# Mutating a nanobody against an iridovirus sulfhydryl oxidase

The starting design was a nanobody seated against a largely helical patch of a sulfhydryl oxidase from Iridoviridae.

Target sequence: MYARANELYQQPIEVKVTTTTQGSSYDPDAFGPAFWFTFHNATTTYPNRPTIFVQDGMKKIIGNMPLLIPCLACKEHFFAFLKTVDLDQATSSRENLFKFFVDAHNYVNRRFMKPEMSLSDAKKMYGFDKPGVGSMVRITYS

Starting nanobody: QVQLVESGGGLVQAGGSLRLSCAASGSTFSEMSMGWYRQAPGKQRELVAAITFLGKLRYADSVKGRFTLSRDNAKNTVYLQMNSLKPEDTAVYYCNVFYRRSYWGQGTQVTVSS

Co-folded model of the target and the binder:
Amino acid sequence: MYARANELYQQPIEVKVTTTTQGSSYDPDAFGPAFWFTFHNATTTYPNRPTIFVQDGMKKIIGNMPLLIPCLACKEHFFAFLKTVDLDQATSSRENLFKFFVDAHNYVNRRFMKPEMSLSDAKKMYGFDKPGVGSMVRITYS
Amino acid sequence: QVQLVESGGGLVQAGGSLRLSCAASGSTFSEMSMGWYRQAPGKQRELVAAITFLGKLRYADSVKGRFTLSRDNAKNTVYLQMNSLKPEDTAVYYCNVFYRRSYWGQGTQVTVSS
Repeated sequence: MYARANELYQQPIEVKVTTTTQGSSYDPDAFGPAFWFTFHNATTTYPNRPTIFVQDGMKKIIGNMPLLIPCLACKEHFFAFLKTVDLDQATSSRENLFKFFVDAHNYVNRRFMKPEMSLSDAKKMYGFDKPGVGSMVRITYS
Repeated sequence: QVQLVESGGGLVQAGGSLRLSCAASGSTFSEMSMGWYRQAPGKQRELVAAITFLGKLRYADSVKGRFTLSRDNAKNTVYLQMNSLKPEDTAVYYCNVFYRRSYWGQGTQVTVSS
């Protein structure tokens, strides 16, 4: 249960699911919120000092993430973005991994002419500074 | 590398129209997301209109129904048709193109007098 003093930093993560028949599930506006929620939320549980085994596993996950994107042009753009990334640095710590996913999300938002989010605001949204607790989630169907 | 040439700004009476254009040079125009931002003195730069590399149009609420963005792939150019102009539309308008990174035009002044 969230305390009153924590309301500004403990707000639920919003996941909006589009249920209209006029939209495609392959539209980035449809799948994007769930896609990014999954990764931003997951990276808050990454070790501060990962073992080589964990780090190698995460590099393989990131390197192949575009295969999970149901938009061909989006896949190609994300693969191109990944060629510019130092994956050893990105996967070297929990903070670096979280920062990488914020940077990746902002790159994609720039491509779609959408607002970027600062690292600080993202950390507040996903509870980065409160490890092991998790965040409340609100799923909204529309 | 992408180079941008903006044109079409100027001074216009309220209720009038202007057409901004932004020509892009570079290799993959159809893979670019393109749009217009504006910045009035003392304010943050804001999105006015954009067309994504997937063809989706985005407009600021303040300009919907008055501004129309279009793209001519043969000329590597986007156009912003601005109708029913208001003094509140007065700003420097910047062309923005995104292809792996962001490219900005030099800005063109639009001034709408009462």

Numbering runs sequentially along each chain, without an antibody scheme. All structures and binding effects were computed with a model rather than measured.

The binder's S33, A50 and N96 gathered around target M113, with S33 also hydrogen bonding to the backbone of target R111. In CDR2, T52, F53 and L54 covered target F112, while K56 formed salt bridges with target D27 and D29, and R58 with D29. In CDR3, F98 lay against target Y107, R110 and R111.

## S to N at position 33, L to I at position 54

Predicted affinity decreased sharply with these two mutations. S33 had bonded to the target backbone, and L54 had touched target P28, C71 and F112. The mutant could not be placed reliably, but the larger N may have fitted poorly so near that backbone.

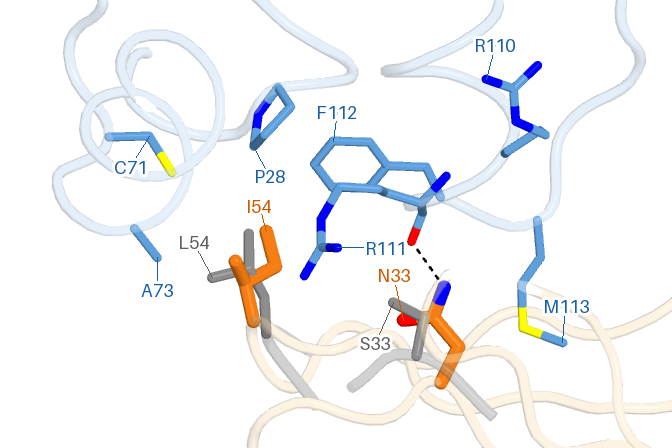
Binder mutations L to I at position 54 and S to N at position 33 near target P28, C71 and R110 to M113, with old side chains gray, new ones orange and target residues blue. Here and below, any dashes link polar atoms that lie close in one sampled model; only those that persist from model to model count as bonds in the text.

## A to F at position 50, N to F at position 96

The mutant with F at both positions scored far below the starting design. Both original residues had touched target M113. Two added rings may have crowded it, though no dependable pose emerged to show this.

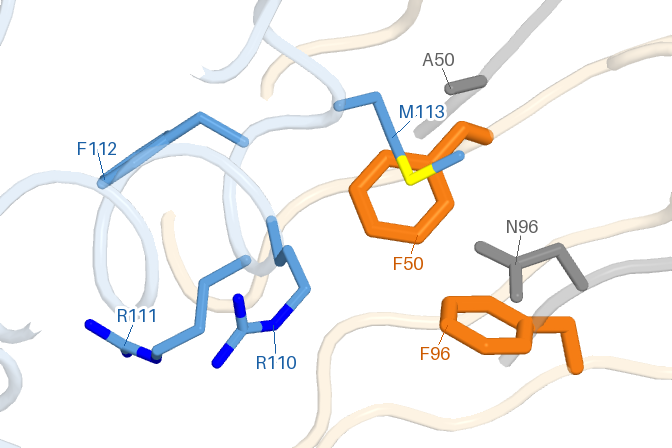
A to F at position 50 and N to F at position 96, with target R110 to M113.

## F to I at position 53, F to A at position 98

Predicted binding was weaker with I53 and A98. The lost rings had together covered target H77, Y107 and R110 to F112. Smaller side chains plausibly covered less, although the mutant's placement was uncertain.

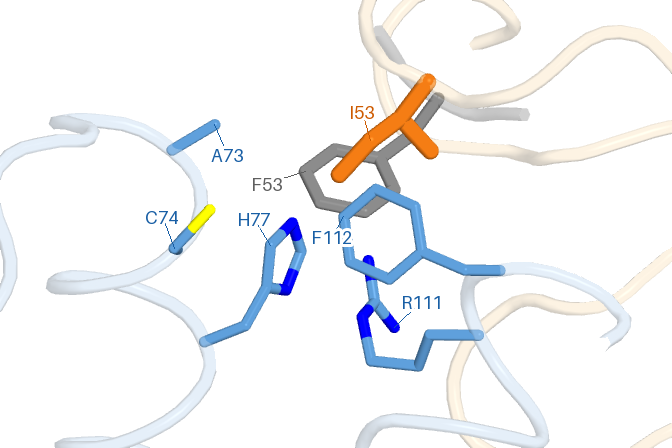
F to I at position 53, with target H77, R111 and F112.

## F to S at position 53, R to I at position 100

This pair was computed to be strongly unfavorable. Binder R100 had only grazed target Y107, whereas F53 had rested against H77, R111 and F112. That makes the missing ring a likely cause, but the mutations came together and left no trustworthy pose.

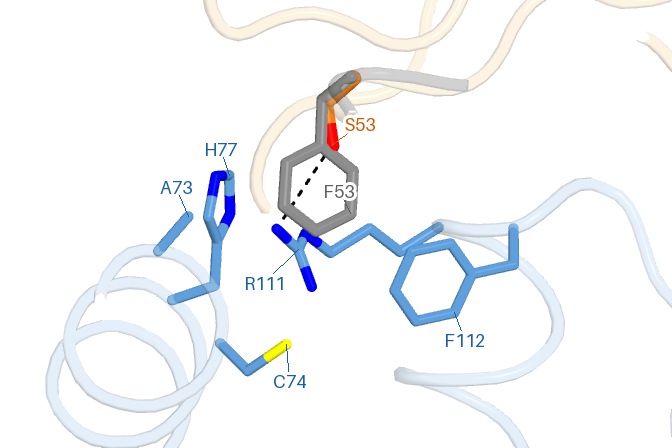
F to S at position 53, beside target H77, R111 and F112.

## L to F at position 54, R to V at position 58

With F54 and V58, the nanobody was predicted to bind far more weakly. Its position was unresolved, but V cannot reproduce R58's salt bridge to target D29, and F may have been too bulky where L54 had met target P28 and C71.

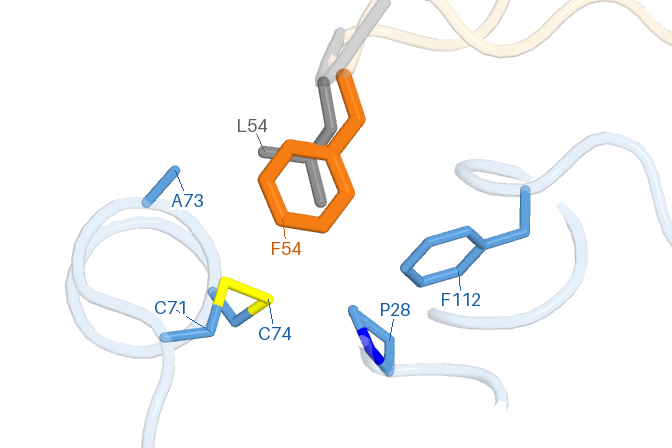
L to F at position 54, with target P28, C71 and F112.

## S to N at position 33, L to G at position 54

Combining N33 with G54 caused a large decrease in predicted affinity. G removed a side chain that had touched target F112, while N again replaced the small hydrogen-bonding S33. Neither N33 mutant docked convincingly, though both also changed position 54.

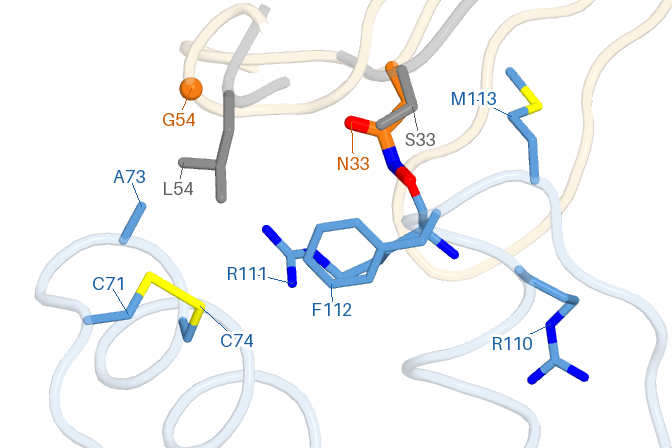
S to N at position 33 and L to G at position 54, with target C71 and R110 to M113.

## S to E at position 33, G to Q at position 35

These CDR1 mutations scored far below the starting design, which remained the best design so far. Both put longer polar side chains where small residues had bordered target M113. Crowding or a buried charge could be responsible, but the new contacts were uncertain.

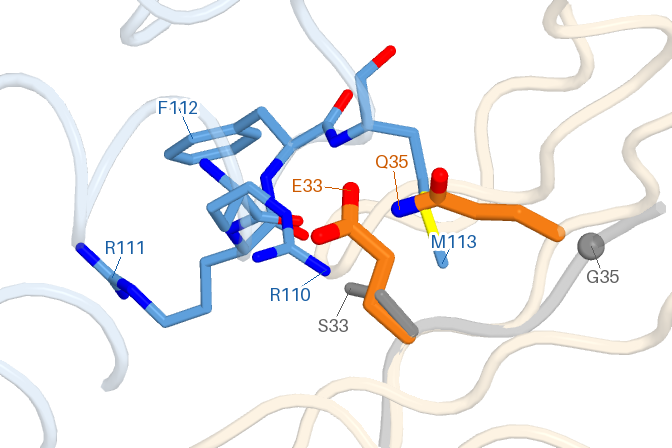
S to E at position 33 and G to Q at position 35, laid onto the earlier pose beside target R110 to M113.

## N to Y at position 96, F to N at position 98

Predicted affinity increased with Y96 and N98, making this the best design so far. Y96 kept the contact with target M113 and added a hydrogen bond to the backbone of R110, a double role suited to a ring tipped with a hydroxyl. N98 still touched target R110 and R111, but not Y107.

Binder R58 lost its salt bridge to target D29, but gained a hydrogen bond to the M113 backbone and no longer sat near the like charge of K114. Any of these shifts could have mattered.

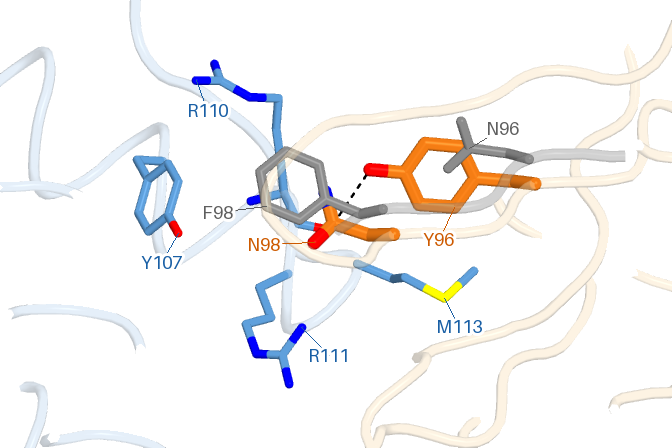
F to N at position 98 and N to Y at position 96, with target Y107, R110, R111 and M113.

## L to P at position 54, R to Y at position 100

Adding P54 and Y100 was computed to be favorable, and both were carried forward. Binder R100 had come to rest on target A80, while Y100 reached H77 as well and made a backbone hydrogen bond with Y107. P54 had no steady target contact, so L54's packing appeared dispensable here. Elsewhere, binder T52 gained contact with target M113, and binder Y99 left H77.

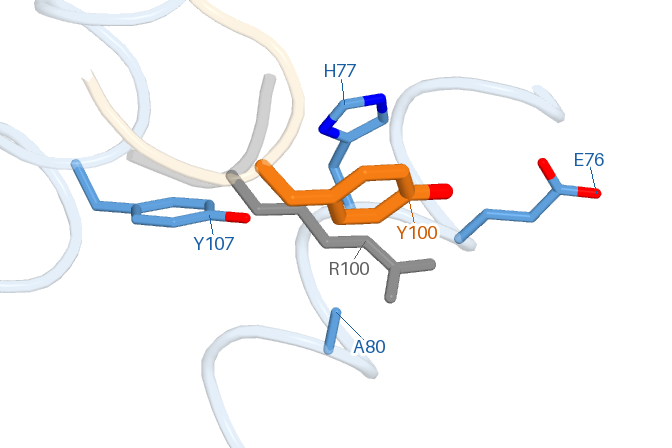
R to Y at position 100, with target E76, H77, A80 and Y107.

## T to N at position 28, M to V at position 34

The mutant carrying N28 and V34 was predicted to bind more tightly and became the best design so far. The contacts do not explain why: before and after, binder position 28 had no steady partner and position 34 only brushed target M113.

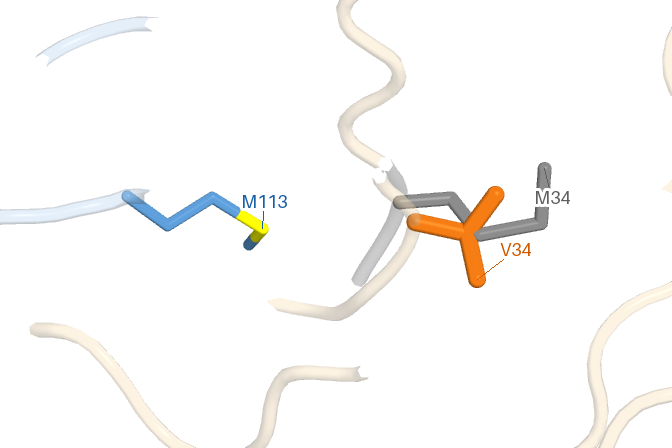
M to V at position 34, with target M113.

## G to T at position 35, K to R at position 56

With T35 and R56, predicted binding was much weaker than for the best design so far. K56 had paired with target D27 and D29, and R preserves its charge but changes its shape. T adds bulk near target M113. Without a reliable pose, either could be the cause.

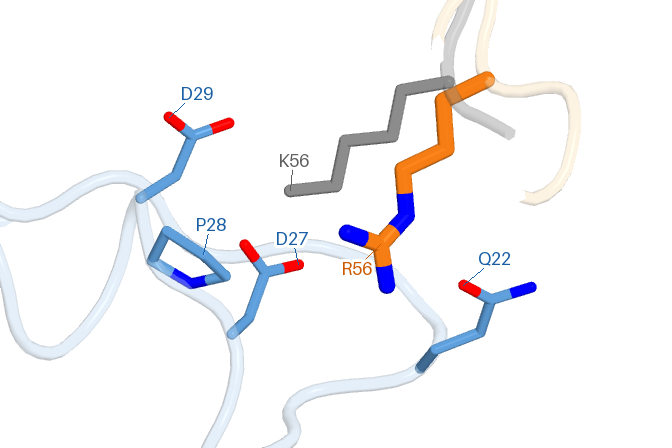
K to R at position 56, laid onto the earlier pose beside target Q22, D27, P28 and D29.

## F to T at position 53, Y to I at position 100

Predicted affinity decreased greatly with T53 and I100. By now F53 spanned target P28, C71, A73, R111 and F112, whereas T53 merely grazed F112. I100 kept target A80 but lost H77, which binder Y99 picked up. The smaller, branched side chains apparently could not replace two broad rings.

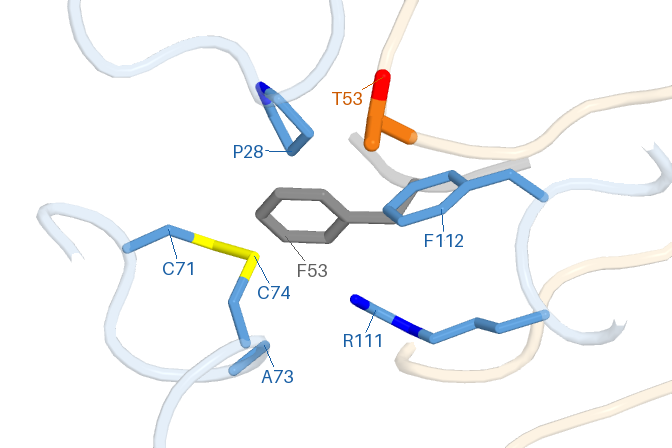
F to T at position 53, with target P28, C71, A73, R111 and F112.

## V to M at position 34, Y to N at position 96

Restoring these two starting residues was computed to be highly unfavorable. N96 still touched target M113 but lacked Y96's hydrogen bond to the R110 backbone, which binder N98 now engaged. M34 remained marginal, and binder F53 lost target P28. The result fits a useful role for Y96, V34 or both.

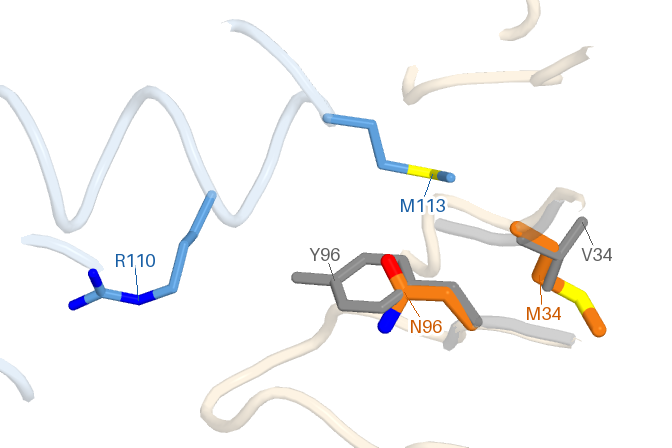
Y to N at position 96 and V to M at position 34, with target R110 and M113.

## V to F at position 34, N to W at position 98

The mutant with F34 and W98 scored far below the best design so far. W98 reached target H77, Y107, R110 and R111, where N98 had by then touched only R111. F34 hardly met target M113, and binder F53 lost target A73. These contacts explain little, though the added bulk may have strained the nanobody.

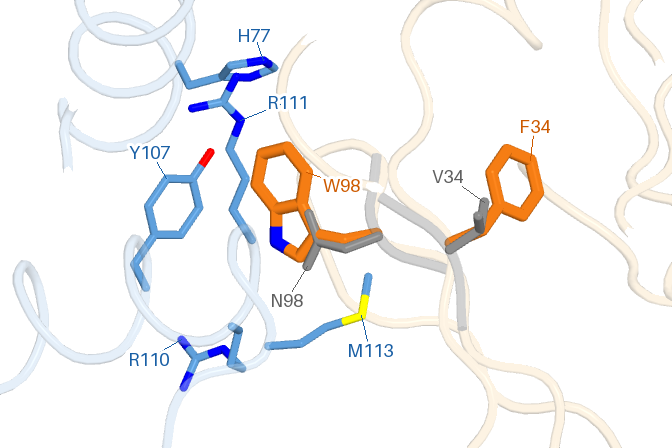
N to W at position 98 and V to F at position 34, with target H77, Y107, R110, R111 and M113.

## V to Y at position 34, A to F at position 50

With Y34 and F50, the nanobody was predicted to bind much more weakly. A50 had sat against target M113, and as with the earlier F50 mutant, no credible pose emerged. Space there may be limited, although F50 was never tried alone.

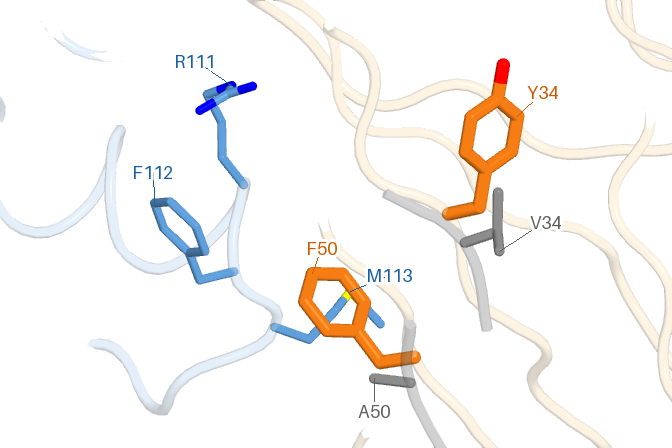
A to F at position 50 and V to Y at position 34, with target R111, F112 and M113.

## The final design

The best design overall carried N28, V34, P54, Y96, N98 and Y100. It scored far above the start, with a confidently modelled interface.

Final nanobody: QVQLVESGGGLVQAGGSLRLSCAASGSNFSEMSVGWYRQAPGKQRELVAAITFPGKLRYADSVKGRFTLSRDNAKNTVYLQMNSLKPEDTAVYYCYVNYYRSYWGQGTQVTVSS

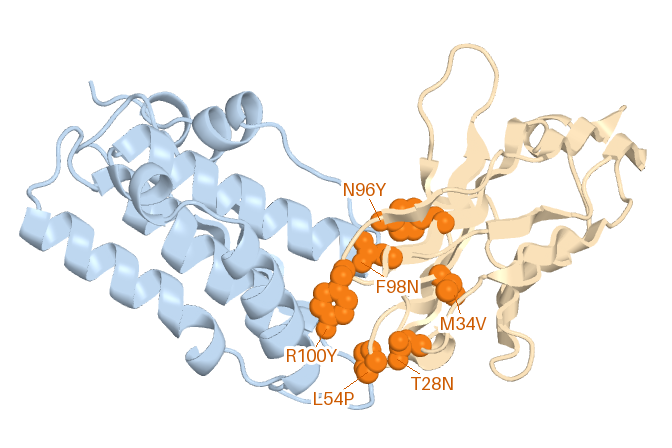
The final complex, with the target pale blue, the binder pale orange and the mutated side chains as orange spheres.

## What this target wants from a binder

The predictions favor enclosing target M113, here with binder Y37, L47, A50, T52 and Y96, while S33, R58 and Y96 hydrogen bond to the target backbone from R110 to M113. They also favor aromatic rings at binder position 53, over the patch around target F112, and at position 100, against target H77 and A80. Binder K56 supplies a positive charge for target D27 and D29.

Because mutations came in pairs, preferences at single positions remain inferences. Within that limit, the predictions favor keeping binder positions 33, 35 and 50 small, with V at 34 and a modest side chain at 98. They argue against aromatic bulk at 34 or 50, removing the rings at 53, 96 or 100, and replacing K56 or R58.